The nanobody in this design covered a mixed surface on ESAT-6, a type VII secretion system (Wss) protein from Streptomyces. Hydrophobic side chains from several helices and the C-terminus lay beside a loop rich in charged residues.

Target sequence: MTHSDGDHFGNITGNLFSRVQNATGGDVYVGAPTQDPTALELQRLIAELQQLLTQYATVLPDADGLRDDTEQLGAQLQRDRPNPSVVRGLLDSLTAGAGSVTAVLTAVRSLASFVSGLL

Starting nanobody: QVQLVESGGGLVRPGGSLRLSCAASGSISIIYVMGWYRQAPGKQRELVARILILGTTDYADSVKGRFTISRDNAKNAVYLQMNSLKPEDTAVYYCNARLSISSDYDYWGQGTQVTVSS

The predicted pose of the binder on its target:
Amino acid sequence: MTHSDGDHFGNITGNLFSRVQNATGGDVYVGAPTQDPTALELQRLIAELQQLLTQYATVLPDADGLRDDTEQLGAQLQRDRPNPSVVRGLLDSLTAGAGSVTAVLTAVRSLASFVSGLL
Amino acid sequence: QVQLVESGGGLVRPGGSLRLSCAASGSISIIYVMGWYRQAPGKQRELVARILILGTTDYADSVKGRFTISRDNAKNAVYLQMNSLKPEDTAVYYCNARLSISSDYDYWGQGTQVTVSS
């Protein structure tokens, strides 16, 4: 039981790889370096949203909750069998939570558009 | 609807290398999971490797460090680089794809034979 409990999705590719290795019930080969442009774009959208949620934290009703939602969405997309209802619920929560903060809402819509194409 | 076509199988000596390719065709936009399974005579089909849209990979313990999976979404293709091949890697290798998160079923290729013999 030597699992790291510092899992979060706030950092770039390196933390994503590190955190997901325990989410699969095994470790070692989570998140091989990706060279595929589609994978990189999705990773970029997630990272950009996390950055904006931090940048606009003082004007969002629940920036911490939205960062958690974004992290959970990334975790779902690291699963072979994500739960579609959870994915949809996370996207809905992000959209509602972005409210009228235009930069955040734009980032959420970009991510939602991409992820909806996977549903 | 969707067809998966494998290539790259063949006969190779122990210690050798092969690269399998699988191309998906049909009405496809994005494929959530692509992967390779194998079935040796008298055994059940087993996962060899799979790769998710985010680049997350999963490998069978028996191939870790020797096999590398990759994908090219522009070509709707998945590849398996197989190095340091062993006789126990002899099997029919099947390409596999699941198109979406909510999909109830996978697509399968017809398979390509890999034979590793001394």

Residues are numbered sequentially along each chain, without an antibody scheme, and every change is in the binder. However plausible they look, the structures and binding effects described here are predictions, not measurements.

## Variant 1: R50P/L54V

In CDR2 of the starting design, R50 formed a salt bridge with target D80. L54 packed against target L42 and L77, and its backbone hydrogen-bonded to Q43. The double change ranked far lower and gave no reliable pose. Proline removes the charge and valine has less reach, so either could be responsible.

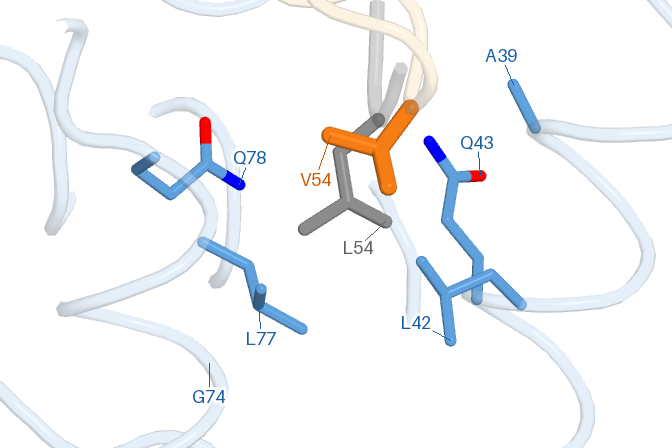
L54V, laid onto the earlier pose, near target L42, Q43 and L77, with the old side chain gray, the new one orange and target residues blue. Throughout, dashed lines are the polar contacts of just the one model drawn; only those that persist from model to model count as bonds in the text.

## Variant 2: I101V

I101 in CDR3 lay against target P82, P84, L118 and L119, with a backbone-to-backbone hydrogen bond to L118. Predicted binding was much weaker with valine. Those contacts survived, but the pose shifted, and binder L52 and Y59 lost target D80 and Y29, respectively. The smaller side chain may have filled this hydrophobic patch less well.

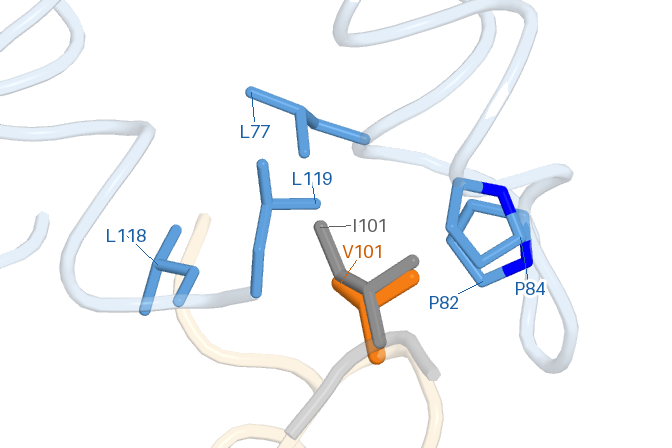
I101V among target P82, P84, L118 and L119.

## Variant 3: I30L/L52I

I30 in CDR1 touched target L118, while L52 in CDR2 rested on Q78, R79 and D80. Swapping the isomers was predicted to be helpful, and this variant became the running best. L30 reached T38 as well as L118, and I52 kept R79 and D80 but lost Q78. The wider reach of L30 may explain the gain, though neither change was tested alone.

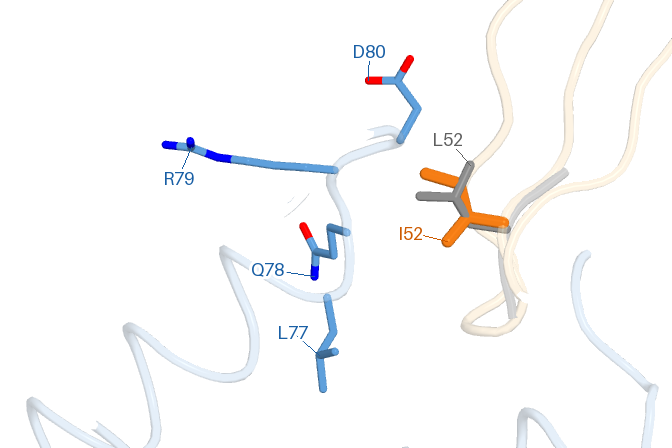
L52I beside target Q78, R79 and D80.

## Variant 4: Y32F

Y32 in CDR1 hydrogen-bonded to the backbone of target L77 and R79 and packed against D80, P82 and L118. Removing its hydroxyl was expected to hurt. F32 touched only L77 and P82, the pose moved, and binder L30 lost target T38. The hydroxyl probably anchored the ring to the target backbone.

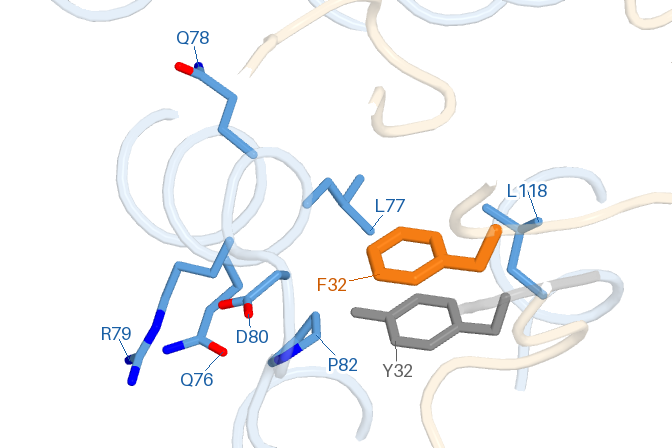
Y32F near target L77, R79, D80, P82 and L118.

## Variant 5: S103N

S103 in CDR3 only grazed target R81. Asparagine was predicted to be harmless but no improvement, and was not kept. It made no lasting contact, although the pose shifted and binder L30 gained target F114. Position 103 seemed to contribute little.

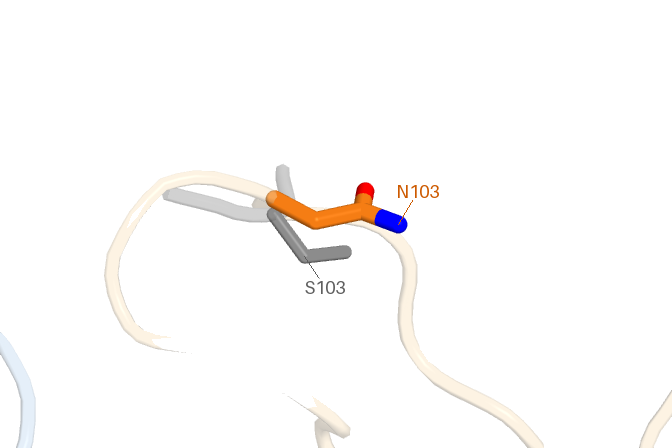
S103N, with the old binder laid onto the new pose and no target residue close enough to draw.

## Variant 6: I53S

I53 in CDR2 packed against target T38 and L118. With serine, the design ranked far lower and could not be placed confidently. A small polar side chain probably left these nonpolar surfaces poorly covered.

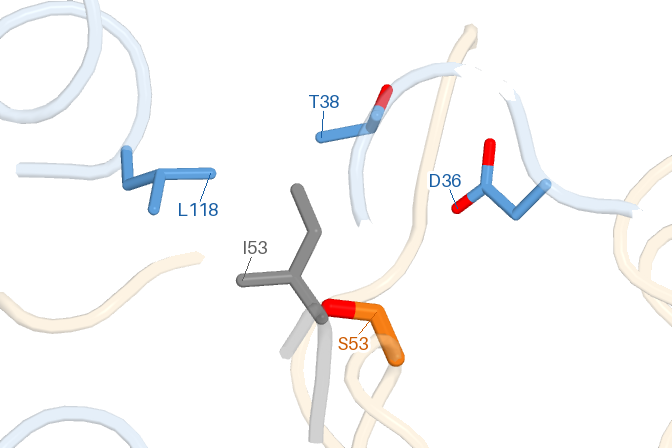
I53S near target D36, T38 and L118.

## Variant 7: G55I/S100G

G55 in CDR2 brushed target T34 and A39, and S100 in CDR3 hydrogen-bonded to the backbone of target L119. The pair was predicted to be very harmful, and no dependable pose emerged. Branched isoleucine may have strained CDR2, or glycine may have loosened CDR3 by removing the serine hydroxyl.

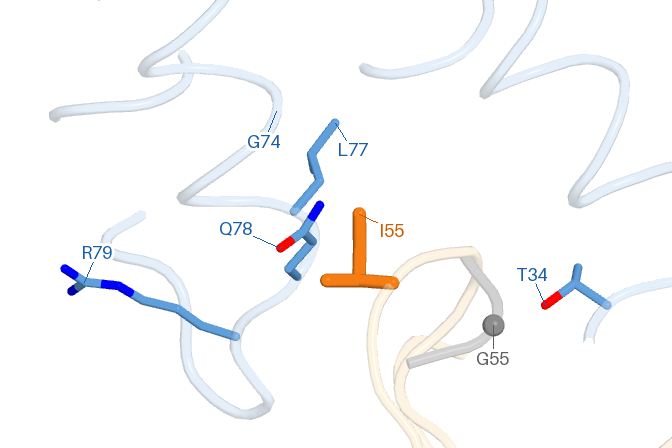
G55I, laid onto the earlier pose, near target T34, L77, Q78 and R79.

## Variant 8: G55M

Here the change was confined to G55, with its faint contact to target T34 and A39. Predicted binding was stronger, and M55 joined L30 and I52 in the running best. Methionine packed against T34, D36 and A39. Binder I52 gained target Q78 and binder S100 packed on target L119, while binder L54 lost its hold on target Q43. A flexible, unbranched side chain apparently filled space that glycine had left empty.

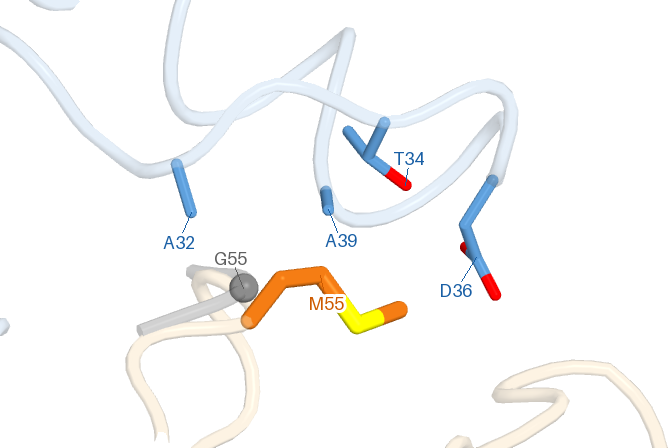
G55M beside target T34, D36 and A39.

## Variant 9: Y32F/T56I

Y32 still hydrogen-bonded to the backbone of target L77 and R79, whereas T56 in CDR2 hardly met A32 and Q78. This combination ranked far lower, with no trustworthy pose. Y32F had already been unfavorable alone, so it probably contributed, and the share of T56I remained unknown.

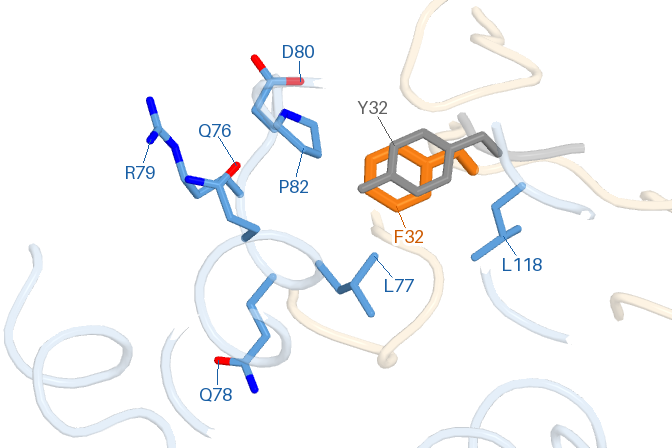
Y32F near target L77, R79, D80 and P82.

## Variant 10: I53L

This change replaced I53, which lay against target T38 and L118, with its isomer. Leucine was expected to hurt considerably. It touched the same residues, so the contacts do not explain the drop. Taken with I53S, the result suggested that isoleucine's shape mattered along with its hydrophobicity.

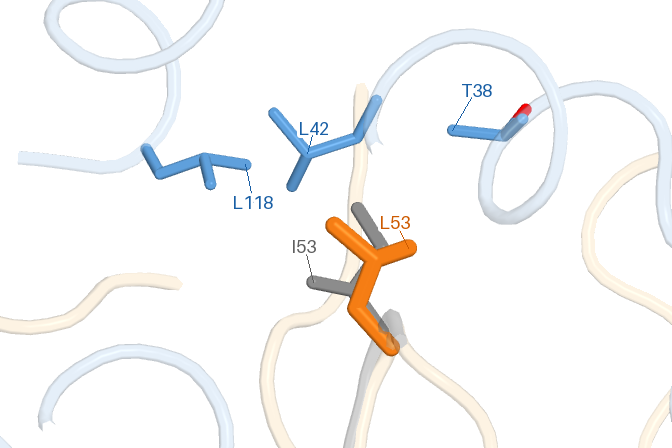
I53L near target T38, L42 and L118.

## Variant 11: Y32P/R50T

Both residues gripped the same stretch of the target, Y32 through hydrogen bonds to the L77 and R79 backbone and R50 through its salt bridge to D80. Predicted binding was far weaker, and the pose was unresolved. Neither replacement could reproduce the original interaction, and proline may also have distorted CDR1.

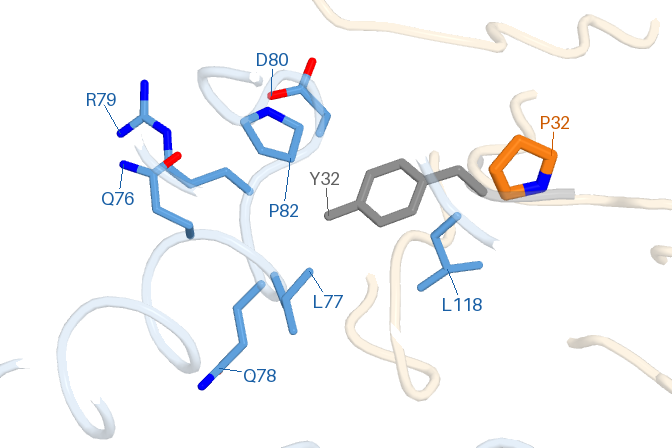
Y32P, laid onto the earlier pose, near target L77, R79, D80 and P82.

## Variant 12: M55K/R98D

M55 rested on target T34, D36 and A39. R98 in CDR3 hydrogen-bonded to the backbone of target D80 and packed against R81 despite their like charges. The two changes were predicted to be strongly harmful and yielded no reliable pose. Charge pairing with D36 and R81 might look attractive, but aspartate lacks arginine's reach and could repel D80, while lysine may suit the methionine site poorly.

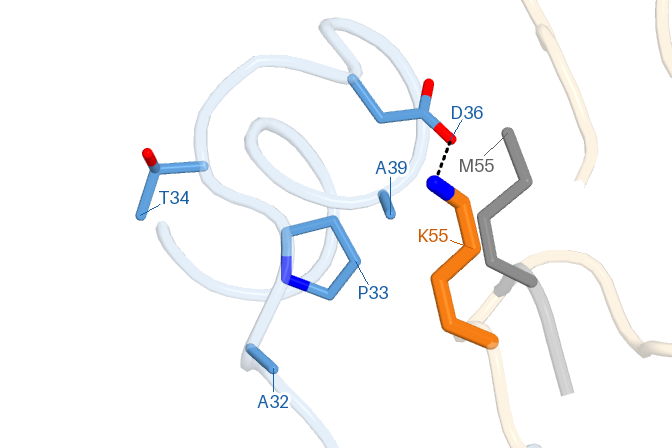
M55K near target T34, D36 and A39.

## Variant 13: L30I/S102F

L30 touched target T38, F114 and L118, and S102 in CDR3 contacted P84 and hydrogen-bonded to the L119 backbone. The variant ranked far below the running best. I30 lost F114, and F102 packed against P84, R88 and L119 without the hydrogen bond. Binder Y32 gained a bond to the target Q76 backbone, but binder I53 lost target L118 and binder I101 lost target P84 and L119. The bulky ring may have displaced its neighbor, though the reversion at position 30 could share the blame.

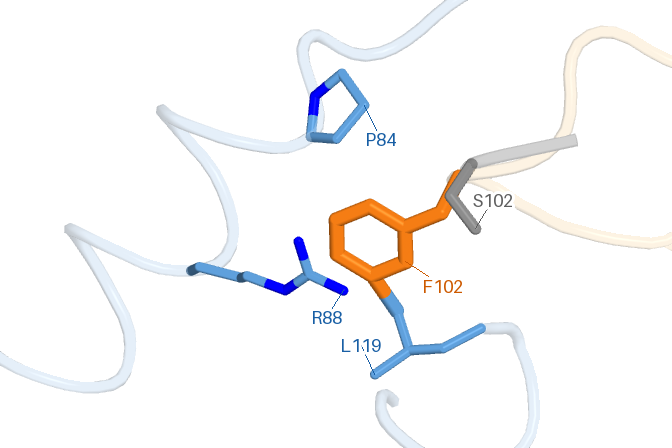
S102F beside target P84, R88 and L119.

## Variant 14: I52L/T56S

I52 lay along target Q78, R79 and D80, while T56 skimmed A32 and Q78. Predicted binding was about the same, so the running best stayed. L52 kept Q78 and R79 but lost D80, and S56 remained marginal. Both positions appeared to tolerate these conservative changes.

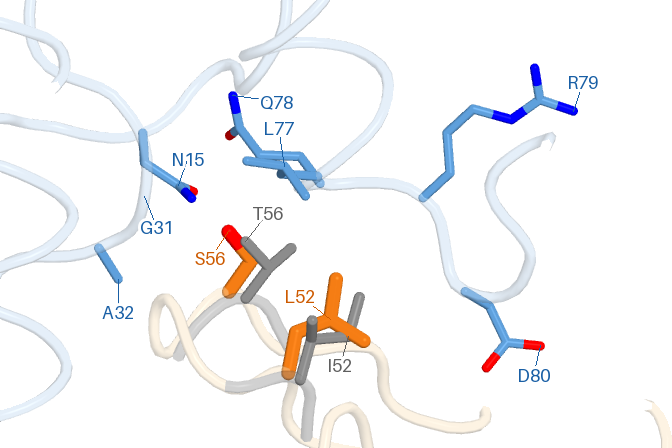
I52L/T56S near target G31, A32, Q78, R79 and D80.

## Variant 15: T56L/I101L

T56 sat at the fringe near target A32 and Q78, and I101 occupied the patch formed by target P82, P84, L118 and L119. Introducing both leucines was expected to hurt badly, and no convincing pose was found. Leucine's branching may fit that patch poorly, or added bulk at position 56 may be unwelcome, as T56I also appeared in a much lower-ranked pair.

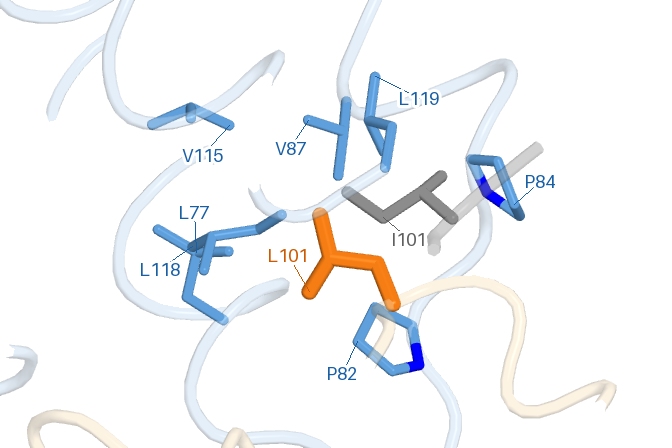
I101L among target P82, P84, L118 and L119.

## Variant 16: I101M

I101, packed against target P82, P84, L118 and L119, was this time changed alone. Methionine ranked about level with the running best and was not carried forward. It kept the backbone bond to L118 and traded P84 for L77 and V87, while binder T56 gained a hydrogen bond to target Q78. Its length and flexibility probably let it fill the patch in a different way.

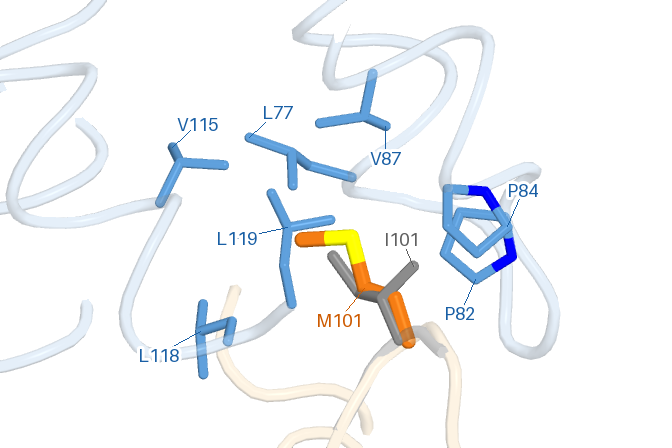
M101 replacing isoleucine in I101M, among target L77, P82, V87, L118 and L119.

## What the target wants

The best design overall was variant 8, carrying I30L/L52I/G55M. It ranked higher than the start, and its interface was predicted with confidence.

Final nanobody: QVQLVESGGGLVRPGGSLRLSCAASGSISLIYVMGWYRQAPGKQRELVARIIILMTTDYADSVKGRFTISRDNAKNAVYLQMNSLKPEDTAVYYCNARLSISSDYDYWGQGTQVTVSS

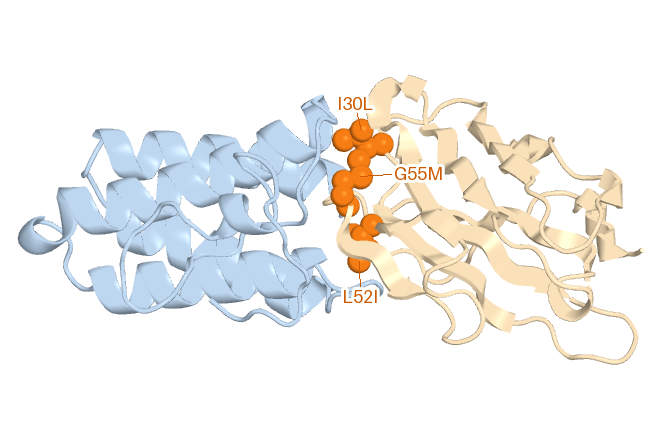
The final complex, with the target pale blue, the binder pale orange and side chains that differ from the start as orange spheres.

The predictions favored closely fitted hydrophobic side chains around target L118: isoleucine at binder position 53, isoleucine or methionine at 101 and, less certainly, leucine at 30. They also favored methionine at 55 against target T34, D36 and A39. Binder position 52 accepted isoleucine or leucine.

Along target L77 to R81, they favored binder Y32 with its hydroxyl bonded to the backbone. Binder R50 and R98 at target D80, L54 at target L42 and L77, and S100 and S102 at target L119 also looked worth keeping, although each was changed only in combination. Binder N73 bonded to target D36 but was never varied.

The changes to avoid, on these predictions, were Y32F, I53S, I53L and I101V, which showed that even a conservative substitution could be costly. Prolines at binder positions 32 or 50, a negative charge at 98 and extra bulk at 56 or 102 were also suspect, though seen only in pairs.